Client: The most distinctive residue on this target is a cysteine, sitting on a helix between the two histidines of an HExxH motif, the zinc-binding signature of many metalloproteases. What surrounds it?

Consultant: The target is a SprT-like protein from Staphylococcus, possibly one domain of it. Target sequence: MNNQELQKLTESIAMNDFNQPFQHRVFFNKRLRTTGGRYMLESHHIEINPKQYETYGKQALIDIIKHELCHYFLHIEGKGYQHKD
The binder is an antibody Fv with a heavy chain, HC, and a light chain, LC. Starting design: VH: DVQLQESGPSLVKPSQTLSLTCSVTGDSVRKGIWSWIRKFPGNRLEYMGYVLSRRFAGYNPSLKSRISITRDTSKNQYYLDLNSVTTEDTATYYCANLPLSYWGQGTLVTVSA VL: DIVLTQSPATLSVTPGNSVSLSCRASQSISNYLHWYQQKSHESPRLLIKAASTLESGIPSRFSGSGSGTDFTLSINSVETEDFGMYFCQQFASILLTFGGGTKLEIK

The predicted pose of the binder on its target:
């Protein structure tokens, strides 16, 4: 899986599980050692450890993406993104 | 509009499992993040955790071995299970969405022999 | 864990006077902090989002400021309906944490 496929997967999960668009960047970072992914506070981008996907498969990748999207949407909604609830 | 309401026992004995239900109307628990929070005597608030999907939840590390948060999308409900309770678990329990903009009314649970 | 320390624990004020409530974070949380009001026997009510954004329906006498580790909730000309508990809550981490609260009471 490449970064373009990762971006599309993340955008799909955002719509399917959060009913909101993911509007920033996600990409693999091979320098991540112990964490499965991280959300960057300043740029709002997401980095994913490719070893977690390679070792544990697609479902593990999806779970990591969901975890990081929780941080992303927590911050985006907290900063004033508005959707009628 | 979104409304949340807690239900369950008001008294639980030590060593038992505290089980609460949050009923949600005006929105679906299938999407979004759904949380449990408790307020101890003395007004301290503690975030307990959340559920996002069928098998995806996150928990406060202080509760990790004792807590489970699950959902039932057919009933539009989500649940708190807190195992092995002690008198220190006496609190008012709230359900809430994330980012904590809609809260239930709260339910007082007393843990007493 | 991100620890939020609120001060003072209790603040006595005569209606009509202005007050400021402090919340300090154990690490930088940028502007990822909310303020809540909780009156007796009620659920918490969101007042201020992201350190400084007033929630819809909240009176303009409430305001928030700060960034990083040091945050302030200000109430200009306190009204009798403002007495109760005030909590700060960080959302920089998904493990949300609350401050210990400030009780605002009539002097």
């Amino acid at each position: 899986m490449n970064n373009q496929e990762l971006q599309k997967l993340t955008e799909s999960i955002a719509m399917n599980d959060f009913n909101q668009p993911f509007q920033h960047r996600v990409f693999f970072n091979k320098r991540l050692r112990t964490t499965g992914g991280r959300y960057m506070l300043e740029s709002h981008h997401i980095e994913i450890n490719p070893k977690q996907y390679e070792t544990y498969g697609k479902q593990a990748l999806i779970d990591i993406i969901k975890h990081e999207l929780c941080h992303y949407f927590l911050h985006i909604e907290g900063k004033g993104y508005q959707h009628k609830d | 509009d979104v409304q949340l309401q807690e239900s369950g026992p008001s008294l639980v004995k030590p060593s038992q499992t505290l089980s609460l239900t949050c009923s949600v109307t005006g929105d679906s628990v299938r999407k979004g993040i759904w949380s449990w929070i408790r307020k101890f005597p003395g007004n301290r608030l503690e975030y307990m955790g959340y559920v996002l999907s069928r098998r995806f939840a996150g928990y406060n590390p202080s509760l990790k071995s004792r807590i489970s948060i699950t959902r039932d999308t057919s009933k539009n409900q989500y649940y708190l299970d807190l195992n092995s309770v002690t008198t220190e678990d006496t609190a008012t329990y709230y359900c809430a969405n994330l980012p904590l903009s809609y809260w239930g009314q709260g339910t007082l649970v007393t843990v007493s022999a | 864990d991100i620890v939020l320390t609120q001060s003072p624990a209790t603040l006595s004020v005569t209606p009509g006077n202005s007050v400021s409530l402090s919340c300090r974070a154990s690490q930088s949380i940028s502007n990822y902090l909310h303020w809540y009001q909780q009156k007796s026997h009620e659920s918490p009510r969101l007042l201020i989002k992201a350190a400084s954004t007033l929630e819809s329906g909240i009176p303009s006498r409430f305001s928030g400021s700060g960034s990083g580790t040091d945050f302030t909730l200000s109430i200009n000309s306190v009204e009798t309906e403002d007495f109760g508990m005030y909590f700060c809550q960080q959302f920089a981490s998904i493990l949300l944490t609350f401050g210990g609260g400030t009780k605002l009471e009539i002097k």
Numbering runs sequentially along each chain, not by an antibody scheme. The cysteine is Cys70, flanked by His67 and His71. The same helix offers Asp63, Lys66, Phe73 and Leu74. Beside it lie a stretch from Met15 to Asn19 and another from His75 to Gly80. Residues without a chain label belong to the target.

Client: How firm is all this?

Consultant: Both the structures and the binding outcomes here are calculated, not measured. Whether any of these designs really binds is unknown.

Client: Then start beside the cysteine. LC Ile94, in CDR-L3, rests against Cys70 and His71. Is the I94M variant a stronger binder?

Consultant: No, it is predicted to bind about as well, so the parent stays as it is. LC Met94 now meets His67, His71 and Leu74, while the modelled pose shifts. HC Ile33 gains Phe73, Leu74 and Glu77 but loses Phe18, and HC Lys31 and HC Gly32 lose Asp17. Those gains and losses may offset each other.

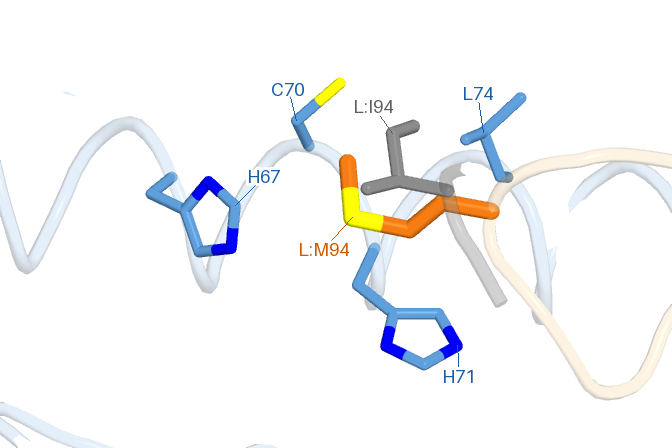
LC I94M in close-up, with the old side chain gray, the new one orange and the target's His67, Cys70, His71 and Leu74 blue. The close-ups each come from a single predicted structure, whose polar contacts are dashed; the text goes by what most predictions agree on, which may be fewer bonds.

Client: Move to CDR-H1. HC Lys31 lies against Asn16, Asp17 and Asn19. Assume K31T is introduced. Is binding to the target predicted to drop?

Consultant: Yes, it's predicted to drop, and by a large margin. The parent stands. The model finds no reliable pose, so there are no new contacts to read. Threonine is shorter and uncharged, so a likely reason is the loss of lysine's positive charge near the acidic Asp17.

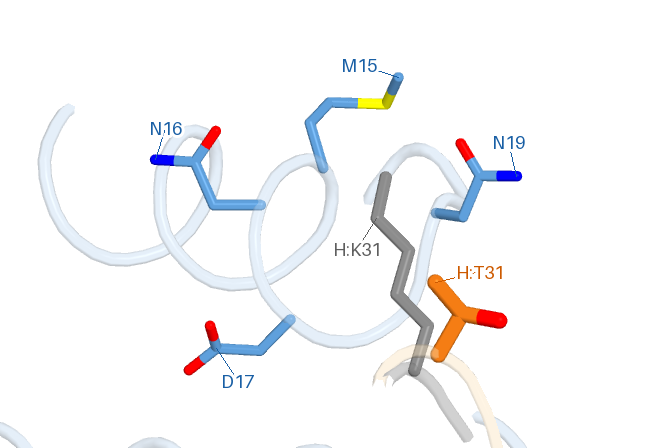
HC K31T in close-up, with the target's Met15, Asn16, Asp17 and Asn19.

Client: On the light chain, Tyr32 in CDR-L1 touches Leu41, His75 and Lys79, and its side chain hydrogen-bonds to the backbone of Leu41. Would you expect Y32R to loosen this binder's hold on the target?

Consultant: Yes, the hold is predicted to loosen greatly, and the parent is kept. No trustworthy pose emerges. Arginine gives up the aromatic ring and brings a positive charge towards Lys79, which is also positive; that probably hurts.

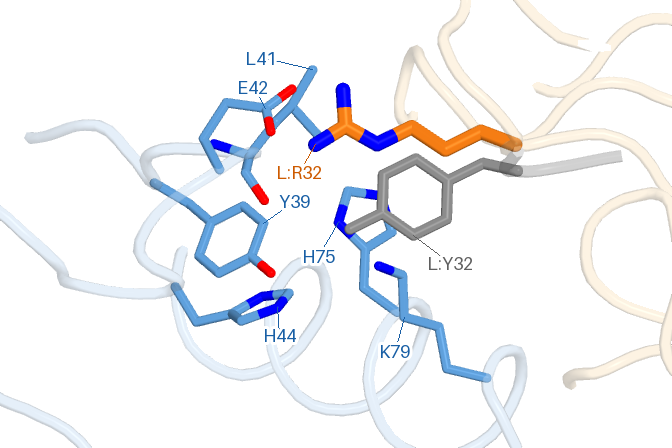
LC Y32R laid onto the earlier design's pose, with the target's Tyr39, Leu41, Glu42, His44, His75 and Lys79.

Client: Next a pair, HC F56P + HC Y102R. Phe56, in CDR-H2, covers Asp63, Lys66 and His67; Tyr102, in CDR-H3, has no steady target contact. Does this variant bind the target more or less avidly than the parent?

Consultant: Far less avidly, by prediction, so neither mutation is carried forward. The interface can't be placed with confidence. Proline lacks the broad aromatic face of phenylalanine, which may matter, but the pair doesn't show which mutation does the damage.

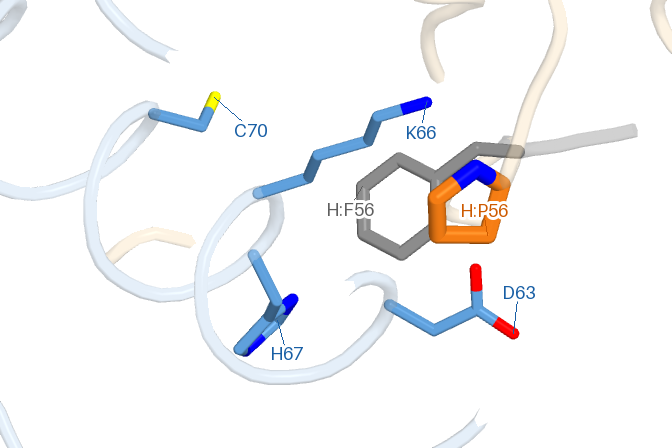
HC F56P in close-up, with the target's Asp63, Lys66, His67 and Cys70.

Client: Back to CDR-L3. LC Ala92 makes a backbone hydrogen bond to His75, and its small side chain adds little. Is the A92K variant a stronger binder?

Consultant: Yes, it's predicted to be stronger, and LC Lys92 joins the parent. The backbone bond to His75 remains, and no new contact appears. The listed contacts therefore don't explain the gain.

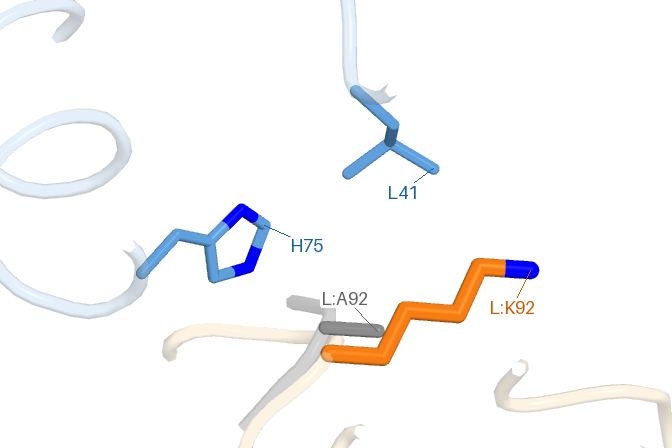
LC A92K in close-up, with the target's Leu41 and His75.

Client: With LC Lys92 in place, take LC H34N + LC L96R. His34, in CDR-L1, sits against Gly78, and Leu96, in CDR-L3, against Leu74. Is binding predicted to drop?

Consultant: Yes, steeply. The parent is unchanged. No dependable pose results. Setting a charged arginine against the greasy Leu74 is a plausible cause, though the loss of LC His34 could contribute too.

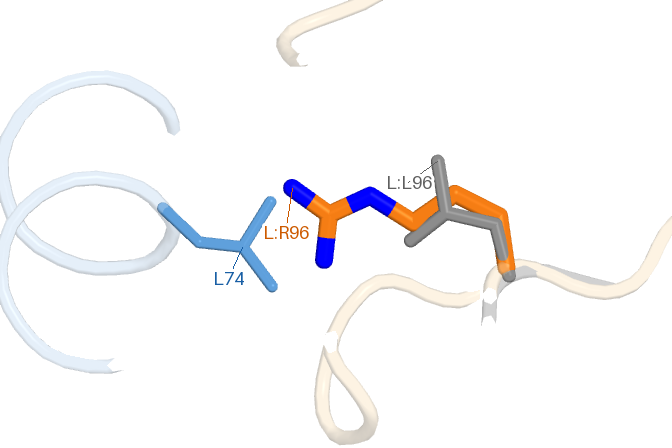
LC L96R laid onto the earlier design's pose, with the target's Leu74.

Client: What about larger aromatics, HC L52F + LC Y32W? HC Leu52, in CDR-H2, nestles against Phe18 and Lys66, while LC Tyr32 has the Leu41, His75 and Lys79 contacts already described. Would this pair loosen the hold?

Consultant: Yes, very much so in the predictions, and the parent stays. The model can't settle the complex. Both new side chains are bulkier, so crowding is possible, but the two effects can't be separated.

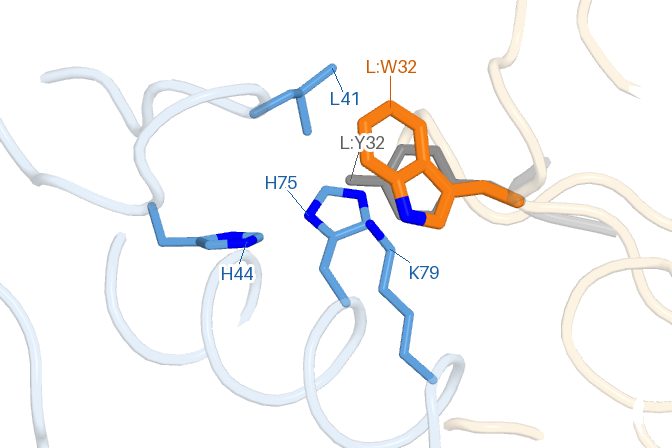
LC Y32W in close-up, with the target's Leu41, His44, His75 and Lys79.

Client: A subtler change at that tyrosine comes with a new charge: HC G32D + LC Y32F. HC Gly32, in CDR-H1, shares a backbone-to-backbone hydrogen bond with Asp17. LC Tyr32 still uses its side chain to bond to Leu41's backbone. More avid or less?

Consultant: Much less avid, as modelled, so both mutations are dropped. Again there is no pose to rely on. HC Asp32 would bring a negative charge close to Asp17, and LC Phe32 lacks the hydroxyl; either could contribute.

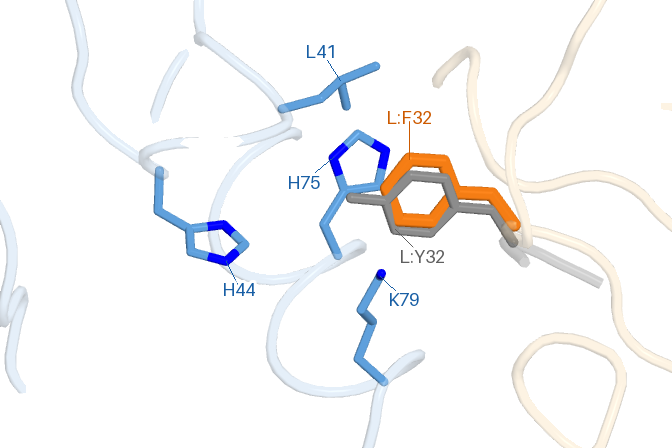
LC Y32F in close-up, with the target's Leu41, His44, His75 and Lys79.

Client: Consider HC K31N + LC S93V. In the current parent, HC Lys31 touches Asn16, Asp17 and Asn19, and its side chain also hydrogen-bonds to the backbone of Met15. LC Ser93, in CDR-L3, only grazes Leu74. Is this variant a stronger binder?

Consultant: No, it's predicted to be far weaker, and the parent is retained. The new contacts can't be resolved. Asparagine is polar but short and uncharged, so losing the lysine is the likelier problem, though LC Val93 isn't cleared.

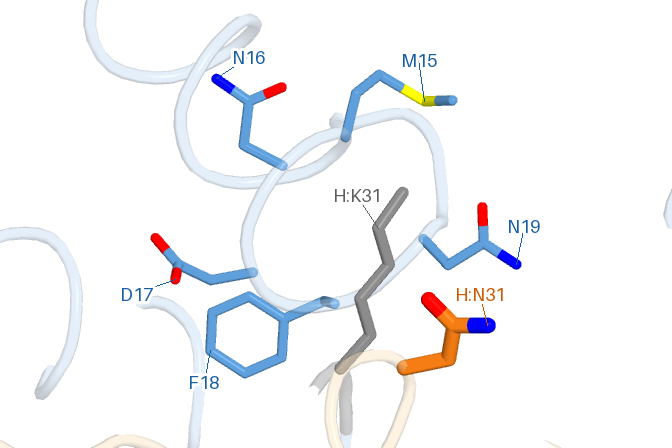
HC K31N laid onto the earlier design's pose, with the target's Met15, Asn16, Asp17, Phe18 and Asn19.

Client: HC K31T comes up again, now alone on the parent carrying LC Lys92. The lysine's contacts are the ones just described, including Met15. Is binding predicted to drop this time?

Consultant: Yes, again by a large margin, and HC Lys31 stays. No confident placement is found here either. With no other mutation involved, the result points to the lysine itself, and its charge near Asp17 remains the simplest inference.

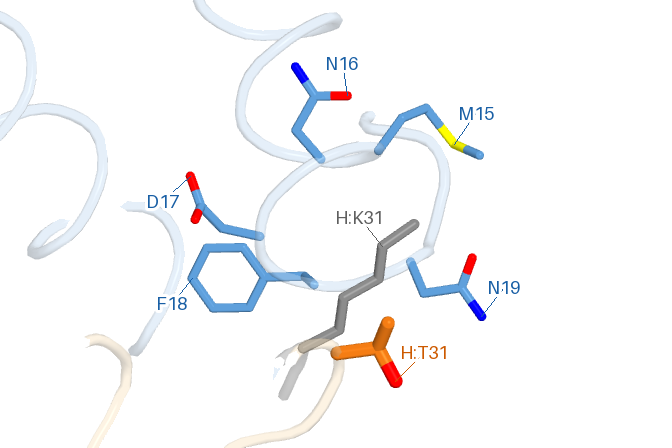
HC K31T laid onto the earlier design's pose, with the target's Met15, Asn16, Asp17, Phe18 and Asn19.

Client: Now HC I33W + LC K49V. HC Ile33, in CDR-H1, meets Phe18 and Cys70. LC Lys49, a framework residue, lies loosely near Gly78 and Gly80. Would you expect a looser hold?

Consultant: Yes, a far looser one is predicted, and the parent doesn't change. The modelled interface is too uncertain to read. Tryptophan is much larger than isoleucine and may not fit beside Cys70, but LC Val49 also removes a charge, and the round can't divide the blame.

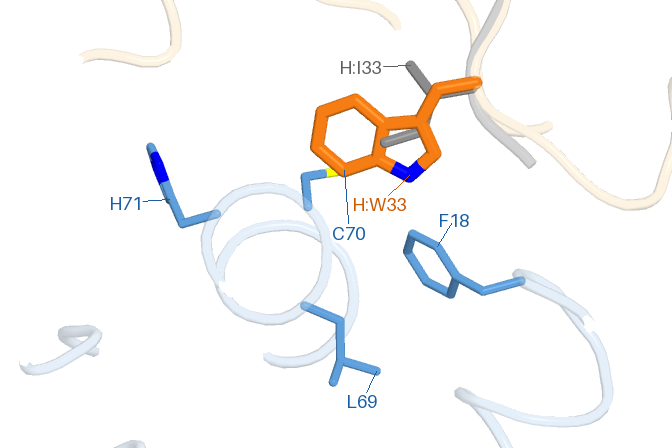
HC I33W laid onto the earlier design's pose, with the target's Phe18, Leu69, Cys70 and His71.

Client: Then HC L52P + LC H34Y. HC Leu52 touches Phe18 and Lys66; LC His34 touches Gly78. Does the variant bind more or less avidly than the parent?

Consultant: Far less avidly, according to the predictions, so the parent is kept. No convincing pose is returned. Proline offers less greasy surface than leucine, and tyrosine is larger than histidine; which matters more is unresolved.

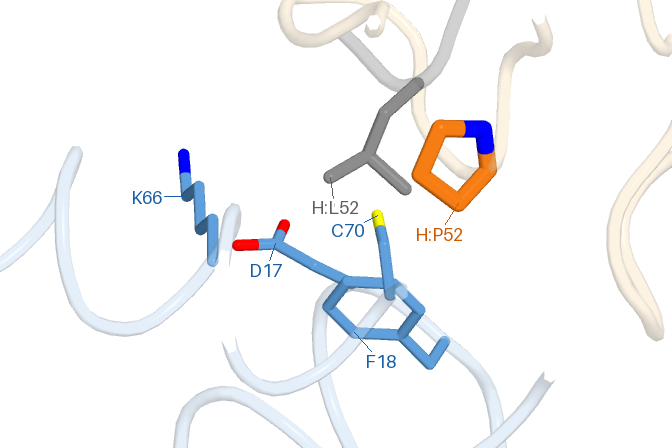
HC L52P in close-up, with the target's Asp17, Phe18, Lys66 and Cys70.

Client: Next is HC P99V + LC K49R. HC Pro99, in CDR-H3, touches Glu77, and LC Lys49 still sits loosely near Gly78 and Gly80. Is this variant a stronger binder?

Consultant: Yes, it's predicted to be stronger, and both mutations enter the parent. The side chain of LC Arg49 hydrogen-bonds to the backbones of Glu77 and Gly78 and rests on Gly80. HC Val99 touches Glu77 and Gly78, and HC Leu98 gains Phe73. Arginine's greater capacity for hydrogen bonds probably helps, but credit belongs to the pair.

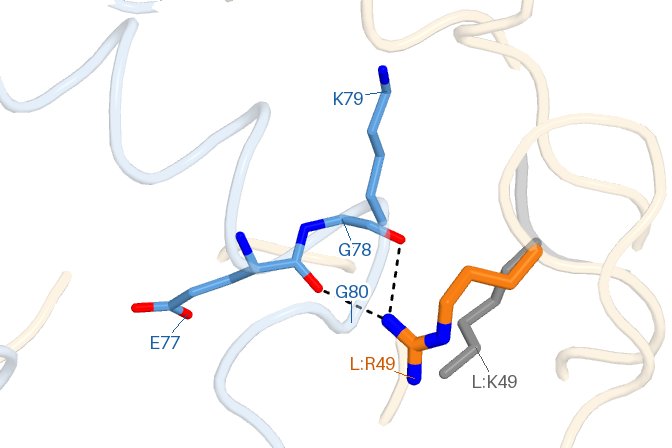
LC K49R in close-up, with the target's Glu77, Gly78, Lys79 and Gly80.

Client: On that parent, try two tyrosines, HC L52Y + LC F91Y. HC Leu52 touches Phe18 and Lys66. LC Phe91, in CDR-L3, covers Leu74, His75, Gly78 and Lys79, with a backbone hydrogen bond to His75. Is binding predicted to drop?

Consultant: Yes, sharply, and the parent stays. This time the contacts can be read. HC Tyr52 keeps Phe18 and Lys66 and adds Cys70; LC Tyr91 loses only Lys79. Elsewhere, HC Lys31 loses Met15 and Asn16, and HC Gly32 loses its bond to Asp17. The bulkier HC Tyr52 may disturb neighbouring CDR-H1, though the pairing leaves that open.

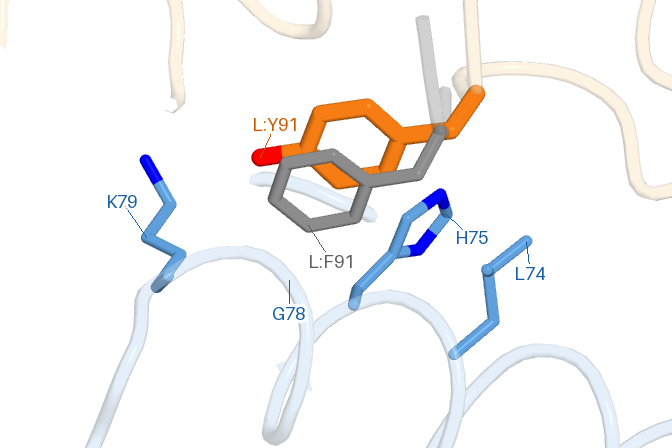
LC F91Y in close-up, with the target's Leu74, His75, Gly78 and Lys79.

Client: Return to the cysteine with HC I33V + LC I94M. HC Ile33 touches Phe18 and Cys70; LC Ile94 now touches Cys70, His71 and Leu74. Would this pair loosen the hold?

Consultant: No, it's predicted to tighten it, and both mutations are carried forward. HC Val33 keeps Phe18 but gives up Cys70, while LC Met94 keeps all its neighbours. LC Tyr32 gains a hydrogen bond to His75, and LC Lys92 a backbone one to His71. Those added bonds may account for the gain. LC I94M alone was neutral on the starting design, but the parent has changed since, so HC I33V can't claim the credit.

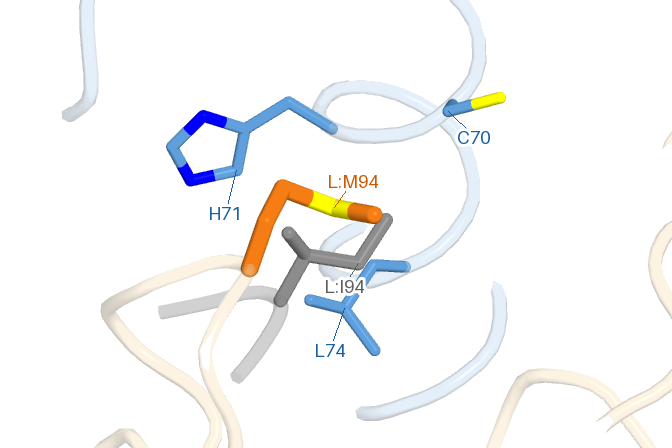
LC I94M in close-up, with the target's Cys70, His71 and Leu74.

Client: Now HC F56P + LC N31Y. HC Phe56 covers Asp63, Lys66 and His67, and LC Asn31, in CDR-L1, hydrogen-bonds to Lys79. More avid or less than the parent?

Consultant: Less avid, the predictions say, so the parent stands. HC Pro56 keeps only a slight touch on Asp63. LC Tyr31 retains its hydrogen bond and lies against Lys79, and HC Leu52 gains Cys70. However, HC Val99 loses Gly78, LC Tyr32 its bond to His75, and LC Arg49 its bond to Gly78. Losing the phenylalanine's aromatic surface is a reasonable suspect, not an isolated cause.

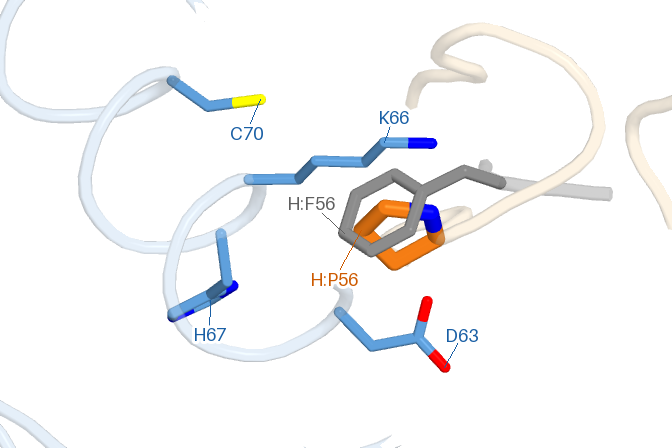
HC F56P in close-up, with the target's Asp63, Lys66, His67 and Cys70.

Client: Which design finishes best?

Consultant: The parent from the HC I33V + LC I94M round. It carries those two mutations plus LC A92K, HC P99V and LC K49R, and is predicted to bind far better than the start, with moderate confidence in its interface. Final design: VH: DVQLQESGPSLVKPSQTLSLTCSVTGDSVRKGVWSWIRKFPGNRLEYMGYVLSRRFAGYNPSLKSRISITRDTSKNQYYLDLNSVTTEDTATYYCANLVLSYWGQGTLVTVSA VL: DIVLTQSPATLSVTPGNSVSLSCRASQSISNYLHWYQQKSHESPRLLIRAASTLESGIPSRFSGSGSGTDFTLSINSVETEDFGMYFCQQFKSMLLTFGGGTKLEIK

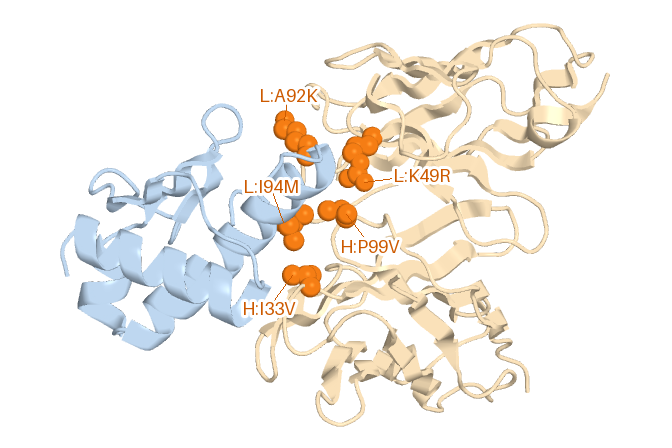
The whole final complex, with the target pale blue, the binder pale orange and the side chains that differ from the start shown as orange spheres.

Client: So what does this target want from a binder?

Consultant: The predictions favor a long, positively charged side chain at HC 31, near Asp17. Threonine fails there alone on two parents, and asparagine fails in a pair. They also favor tyrosine at LC 32, which offers both a ring and a hydroxyl to Leu41, His75 and Lys79. Arginine fails there alone; tryptophan and phenylalanine fail only in pairs.

Around the helix, keep greasy side chains: leucine at HC 52 against Phe18 and Lys66, phenylalanine at HC 56 over Asp63, Lys66 and His67, and leucine at LC 96 against Leu74. Every replacement tried at these positions is predicted to lose, but always alongside another mutation. The same caution applies to keeping HC Gly32, LC His34 and LC Phe91.

At HC 33, a compact valine appears in a winning pair and a bulky tryptophan in a losing one. At LC 94, methionine is at least tolerated. Near Glu77 and Gly78, arginine at LC 49 with valine at HC 99 is favored as a pair. Lysine at LC 92 helps by itself, for reasons the contacts don't show.

What to avoid, then, is shortening or neutralizing HC Lys31, placing a positive charge at LC 32, and, more tentatively, putting proline in CDR-H2, a negative charge beside Asp17 or a charge against Leu74.